# Mutating an antibody Fv against a helix-turn-helix protein

The target was a helix-turn-helix domain-containing protein from Amycolatopsis.

Target sequence: MTGSPWMTLQETAAYLRMHVRTIQKKALEYDRSNGKSGLKNMQPSGPDGKRLVHIDDANRWMDKQPPSRGIRRFSVAS

Starting Fv, with VH and VL each numbered sequentially: VH: QVQLVQSGAEVKKPGASVKVSCRASGYTFKRSVFSWVRQAPGQGLEWMGWINPLFNDTDYSQKLQGRVTMTTDTSTNTVYMELRTLQSDDTAVYYCARSSGPYLEIWGGEDKRVWGQGTTVTVSS VL: DVVMTQSPLSLPVTLGQPASISCRSSQSVLHTPLGSILNWFQQGPGQSPRRLIYKNPNRASGVPDRFSGSGSGTDFTLKISRVEAEDVGVYYCMQDFSSPQTFGGGTKVEIK

Here is the predicted structure of the unmutated complex.
Amino acid sequence: MTGSPWMTLQETAAYLRMHVRTIQKKALEYDRSNGKSGLKNMQPSGPDGKRLVHIDDANRWMDKQPPSRGIRRFSVAS
Amino acid sequence: QVQLVQSGAEVKKPGASVKVSCRASGYTFKRSVFSWVRQAPGQGLEWMGWINPLFNDTDYSQKLQGRVTMTTDTSTNTVYMELRTLQSDDTAVYYCARSSGPYLEIWGGEDKRVWGQGTTVTVSS
Amino acid sequence: DVVMTQSPLSLPVTLGQPASISCRSSQSVLHTPLGSILNWFQQGPGQSPRRLIYKNPNRASGVPDRFSGSGSGTDFTLKISRVEAEDVGVYYCMQDFSSPQTFGGGTKVEIK
């Protein structure tokens, strides 16, 4: 880690290899669900400011996603 | 240890389609993103697109948008790339490559950028 | 799109001597937590590309320590401290920060 652990939504999308729209949708879900679901984020400059995602929160969010619960999509037997 | 094994060489006529497969084998890991890259004879590497199946996110090069489709089959750990309306300048070696994107680069693991052996597609009349 | 510019295009080298390849991106590829998302690949004659450096300057597993990456942001260098015969081939830089992924044009390394 060469700098701050906080990522812009664009940086989060690059980190997770998803569209920025997908990341934005999941960030908004967090607001709308009062933190029950979606991607945890903050807006340190207020509600019109940029959203930031802590890299640890991105990692925790990814750990909860399918297919880790039922389907091995890219896993192989060795 | 991860291996990507691609389907065999193809010879096609202009206007046809080709579907190249790429089967992953080796270690189990939680997430992978697949990219396809092609290389025309004597030329450099050209990115075609990537697929992340988690939310069905794909991105294709603008040059190939409309002619390329990438899919996965989870029952066989296989990624497919289909290129339609082939022309002679689509003659190339087609490579699949796997990475879990930058996410795994922080966490480590064996899934770093790995390339398949390549599939030669020749388009001629 | 991020344009990757490599130089030189052709690099004849003497066995045992150092070699240096430059790669410049048209935009920064610096990720705030991760560093520069810049990779180096080597492609030997008739072979698939293989990775040398990922998330510059990290050396991929199994890559000899005579290969090293340096630079940040937009300007990057791959160095081979002592060129060996097996190092011939074409070297590509590639940015993986933003889609589309883009490659440099390649640098052909050959023994003179």

All structures and mutation effects described here were computed, and none was measured in an experiment.

1. The first design combined VH N56D in CDR-H2 with VH S100V in CDR-H3 and was predicted to bind more tightly than the starting Fv. Position 56 had no lasting contact with the target as either residue. The serine at 100 had none either, whereas valine just reached target R17. Meanwhile, VH I106 lost its packing against target Y15. These small changes did not explain the gain or show which mutation caused it. Both were carried forward in the current lead.

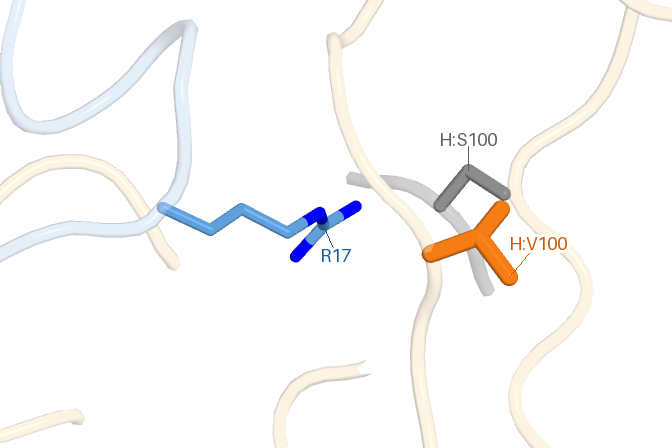
VH S100V beside target R17, with the old side chain in gray, the new one in orange and the target in blue. Here and below, any dashes link polar atoms that lie close in one sampled model; only those that persist from model to model count as bonds in the text.

2. VH P102Y, in CDR-H3, brought a predicted gain over the current lead. Proline had rested against target Y15, while tyrosine packed against both Y15 and R17. A backbone hydrogen bond to target Y15 also passed from VH Y103 to the new residue. Unlike proline, tyrosine has a backbone NH to donate, and its broad ring suits aromatic and arginine neighbours, so either feature may have helped. The mutation was kept.

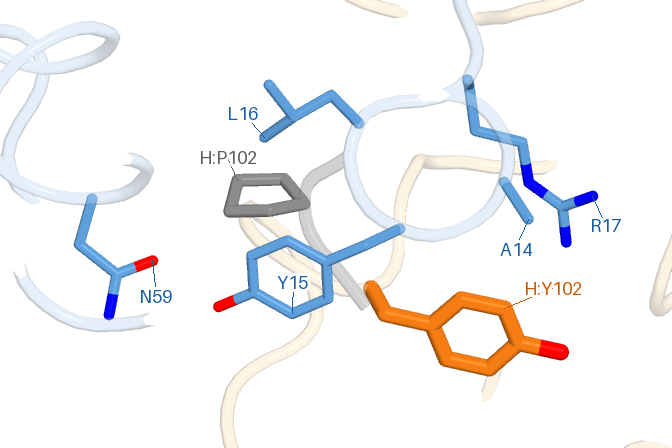
VH P102Y with target A14, Y15, L16, R17 and N59.

3. Pairing VH S99V in CDR-H3 with VL G35S in CDR-L1 produced a large predicted loss. Valine packed against target R17, which serine had only grazed, and VH F55 gained contact with target Q65. VL position 35 stayed at the edge of target T2. The contacts gave no clear reason for the drop, though the VL loop may have needed glycine's backbone freedom, or the arginine may have preferred a polar neighbour.

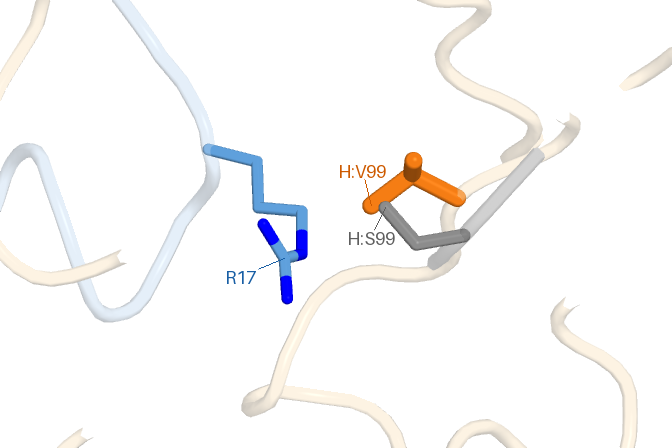
VH S99V next to target R17.

4. With VH L104Q in CDR-H3, predicted binding was essentially unchanged. Neither leucine nor glutamine made sustained contact with the target, which probably explains why trading a hydrophobic side chain for a polar one mattered so little. The current lead kept its leucine.

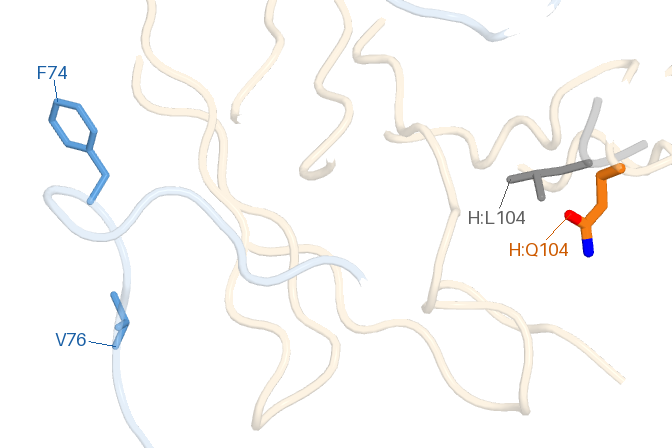
VH L104Q with target F74 and V76.

5. A design carrying VH N52E in CDR-H2 and VL G35M ranked far lower than the current lead. VH N52 had hydrogen-bonded to the backbone of target R17, and VL G35 had lightly touched target T2. The mutant could not be placed reliably on the target, so its contacts were unknown, and the loss could not be assigned to either mutation.

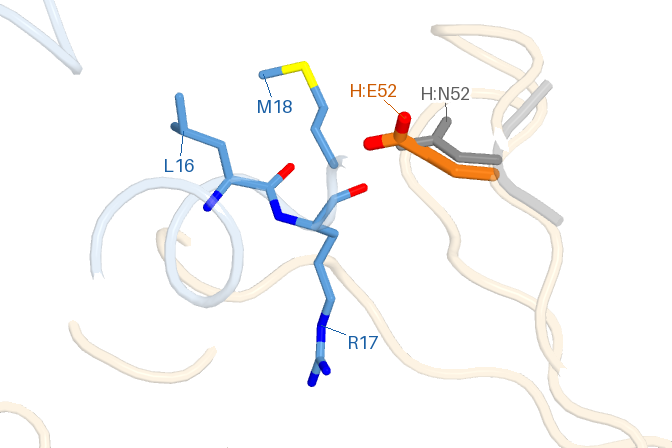
VH N52E, overlaid on the earlier design's pose, with target L16, R17 and M18.

6. VH N52K alone ranked about level with the current lead. In place of asparagine's hydrogen bond to the backbone of target R17, lysine bonded to the backbone of target L16 and lay against M18. VH S99 also gained a hydrogen bond to target R17. One hydrogen-bond donor apparently stood in for another, and the mutation was not adopted.

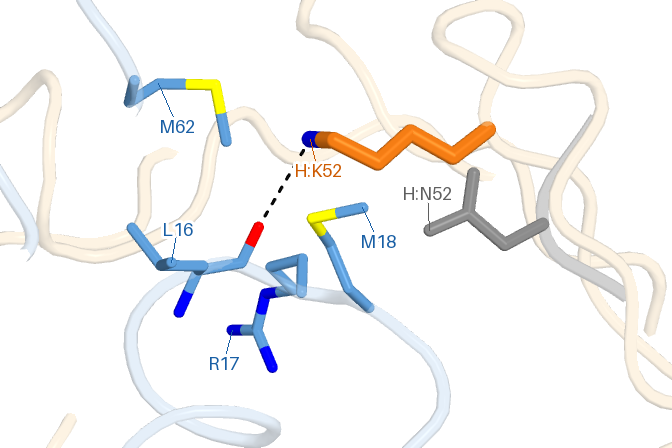
VH N52K among target L16, R17, M18 and M62.

7. Together, VH G101Y in CDR-H3 and VL D96I in CDR-L3 made a poorer predicted binder. Glycine had only skimmed target Y15 and R17, while tyrosine packed against L16, R17 and M62. However, VH Y103 lost its own contact with target M62. Isoleucine also gave up the salt bridge from VL D96 to target R17, leaving only faint contact with A14 and R17. Losing that charge pair may have outweighed the new packing, although the bulky tyrosine could also have contributed.

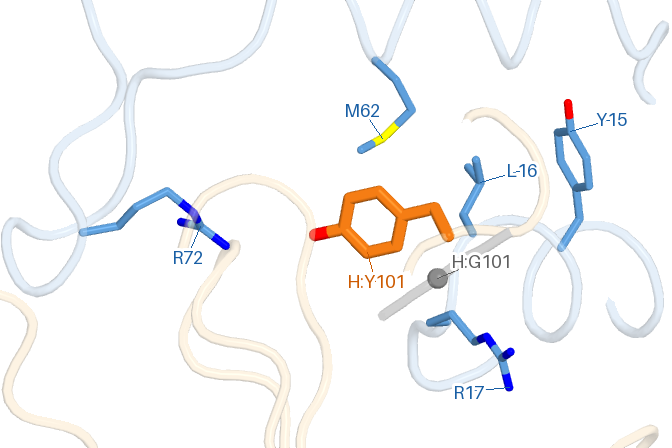
VH G101Y with target Y15, L16, R17, M62 and R72.

8. VH L104F plus VL L34W, in CDR-L1, was predicted to diminish binding sharply. VH position 104 still did not engage the target. VL L34 had sat against target Y15, and tryptophan reached M7 and I55 as well, but the binding pose shifted. New contacts formed, including a salt bridge from VH R31 to target D63, while VH W50 and D59 came away from target H19 and VL H31 from target M7. The large indole plausibly pushed the Fv into a less favorable fit, though it was not tested alone.

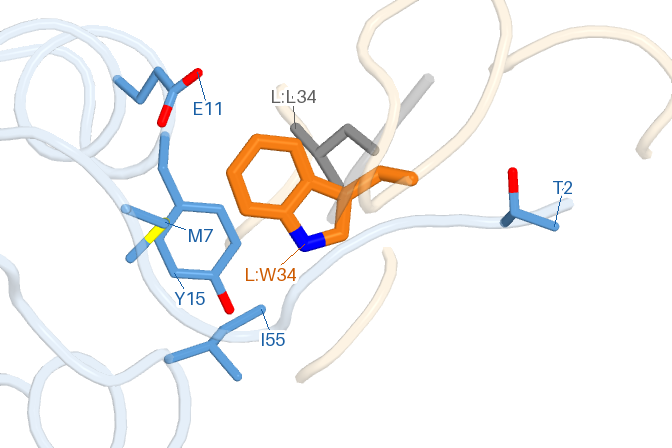
VL L34W with target T2, M7, E11, Y15 and I55.

9. On its own, VL G35D gave a design predicted to bind much more weakly. Aspartate brushed target T2 just as glycine had, and VL P33 gained packing against target P5, so the contacts did not account for the loss. Designs with serine or methionine here had also fallen steeply, which suggested that the loop depended on glycine's small size or unusual backbone angles.

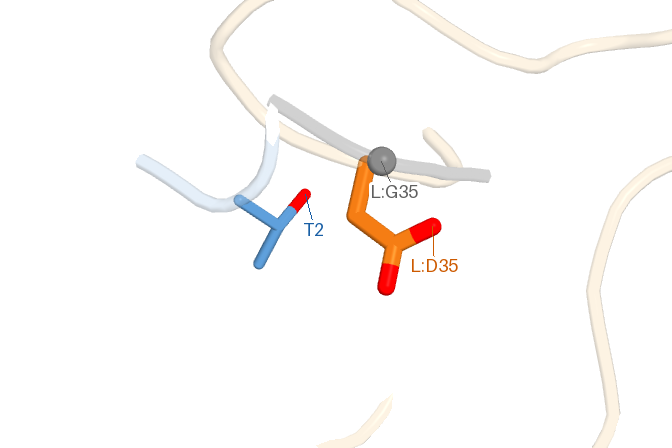
VL G35D beside target T2.

10. The CDR-H3 mutation VH D111E made no appreciable difference to predicted binding. It preserved the negative charge and added one methylene, at a position where neither residue held a contact with the target. It was not carried forward.

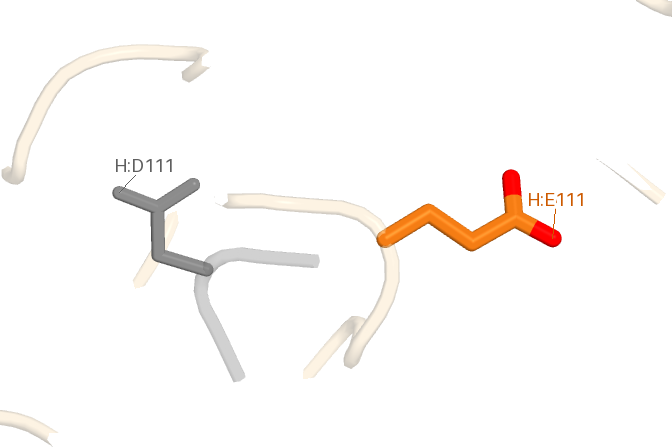
VH D111E, with the old binder overlaid on the new pose and no target residue near enough to draw.

11. VL T32P in CDR-L1 and VL S98D in CDR-L3 together ranked far below the current lead. Threonine had packed against target S4 and hydrogen-bonded to target E11 through both its backbone and its side chain. Proline packed against both residues and made a backbone hydrogen bond to target G3, but it has neither an NH nor a hydroxyl to offer a carboxylate. VL position 98 stayed in marginal contact with target Q10. The missing bonds to E11 were the likelier cause, although the added negative charge could not be ruled out.

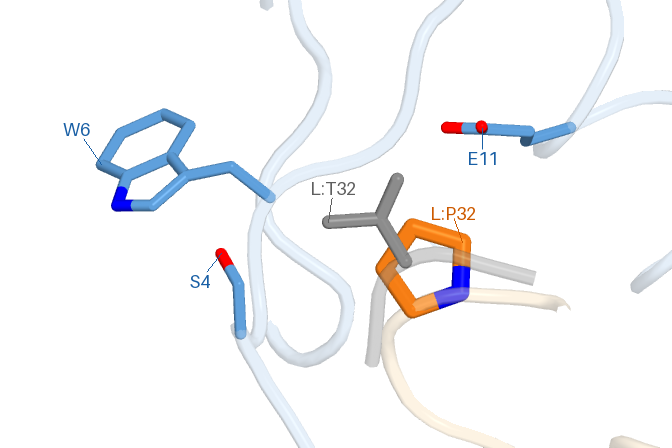
VL T32P with target S4, W6 and E11.

12. VH F55W, in CDR-H2, yielded neither a predicted gain nor a loss. Phenylalanine had packed against target M18 and W61, and tryptophan extended this to K26 and Q65. VL L30 also picked up contact with target T2. The patch seemed to have room for a larger ring without rewarding it, and phenylalanine stayed.

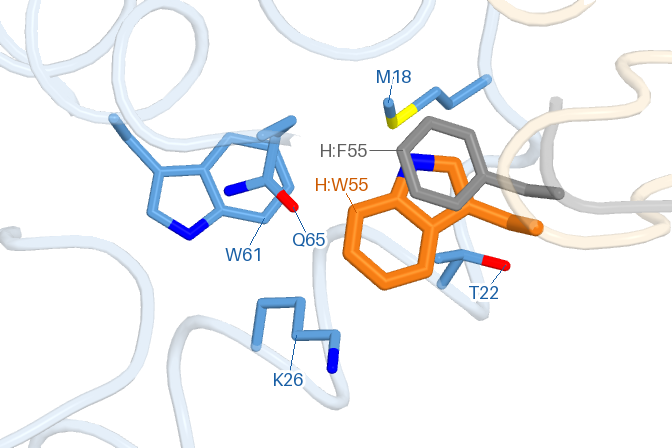
VH F55W among target M18, T22, K26, W61 and Q65.

13. Two CDR-L1 mutations, VL P33A and G35R, made a much poorer predicted binder. Proline had nestled against target M1, M7 and I55 and formed a backbone hydrogen bond with T2. Alanine retained only the M7 contact, while arginine at 35 pressed more closely against target T2 than glycine had. Uncovering the hydrophobic patch probably hurt, but replacing the glycine might have been enough by itself.

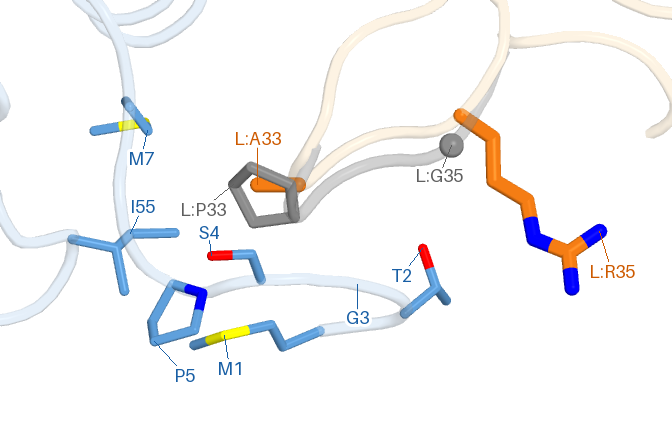
VL P33A and G35R with target M1, T2, G3, S4, P5, M7 and I55.

14. VH L104D left the ranking about where it was. Aspartate made glancing contact with target M62, whereas leucine had no stable partner. As with glutamine earlier, the result suggested that this side chain contributed little to the interface, and the current lead was unchanged.

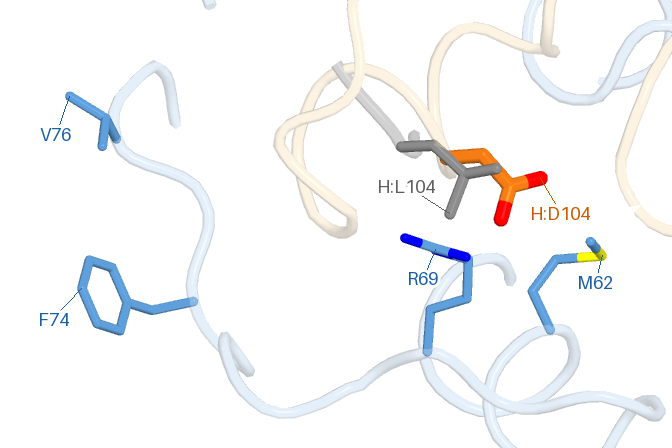
VH L104D with target M62, R69, F74 and V76.

15. Combining VL L34A with VL D96S led to a steep predicted loss. The mutations removed the leucine that lay against target Y15 and the aspartate that paired with target R17. No dependable pose emerged, so the new contacts could not be read. Losing the packing, the salt bridge or both could have been responsible.

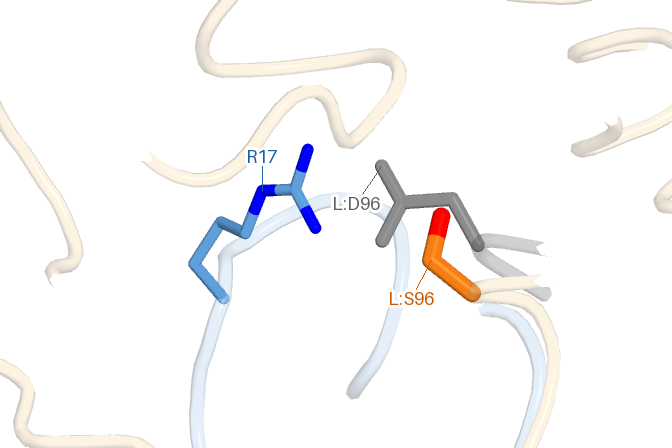
VL D96S, overlaid on the earlier design's pose, with target R17.

16. VH G101P, in CDR-H3, was predicted to boost binding. Where glycine had made only slight contact with target Y15 and R17, proline packed against target L16, and VH S99 now packed against R17. The compact ring may have added hydrophobic contact while stiffening the loop in a useful shape. Tyrosine here had also reached L16, but it came with the loss of VL D96, so the two could not be compared directly. This design became the current lead.

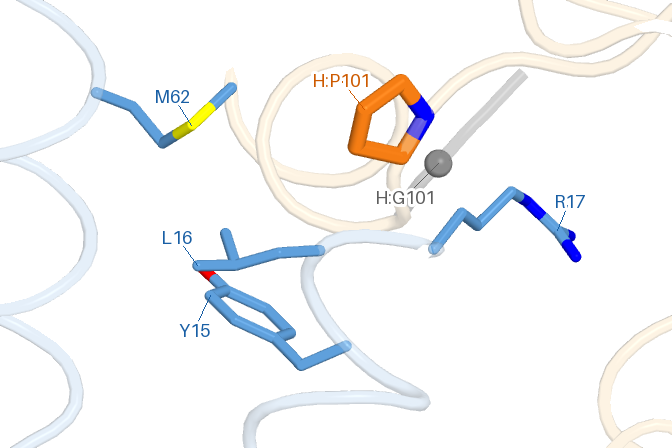
VH G101P with target Y15, L16, R17 and M62.

17. VH K30R, in CDR-H1, ranked on a par with the current lead. Both long, positively charged side chains lay against target P67 and appeared interchangeable there. VH R31 gained packing against target M62 with no evident benefit, and the lysine was retained.

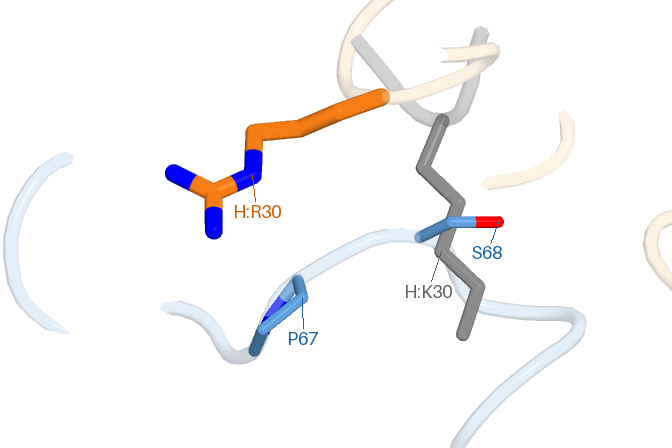
VH K30R with target P67 and S68, the old binder overlaid on the new pose.

The best design overall was design 16, which carried VH N56D, S100V, G101P and P102Y with an unchanged VL. It ranked far higher than the starting Fv, and its interface was modelled with confidence.

Final sequence: VH: QVQLVQSGAEVKKPGASVKVSCRASGYTFKRSVFSWVRQAPGQGLEWMGWINPLFDDTDYSQKLQGRVTMTTDTSTNTVYMELRTLQSDDTAVYYCARSVPYYLEIWGGEDKRVWGQGTTVTVSS VL: DVVMTQSPLSLPVTLGQPASISCRSSQSVLHTPLGSILNWFQQGPGQSPRRLIYKNPNRASGVPDRFSGSGSGTDFTLKISRVEAEDVGVYYCMQDFSSPQTFGGGTKVEIK

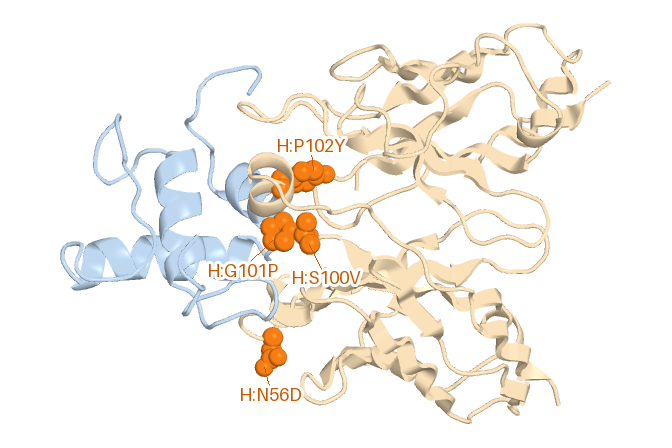
The whole final complex, with the target in pale blue, the binder in pale orange and the side chains that differ from the start as orange spheres.

For this target, the predictions favor a CDR-H3 fitted closely around target Y15, L16 and R17. That means proline at VH 101 and tyrosine at VH 102, while valine at VH 100 has support only in combination with VH D56. An acidic residue at VL 96 supplies the salt bridge to target R17, and both designs lacking it ranked lower, though each carried a second mutation. In CDR-H2, a hydrogen-bond donor at VH 52 suits the target backbone, and an aromatic ring at VH 55 suits target M18 and W61.

The predictions also favor leaving CDR-L1 intact: threonine at VL 32 to bond with target E11, proline at VL 33 against target M1, M7 and I55, a medium-sized hydrophobic residue at VL 34 against target Y15, and glycine at VL 35. Every design that altered this stretch suffered a large predicted loss, although only position 35 was mutated alone. Single mutations at VH 30, 104 and 111 changed little. Above all, the predictions argue against adding bulk for extra contact when it comes at the cost of a salt bridge, a hydrogen bond or the existing pose.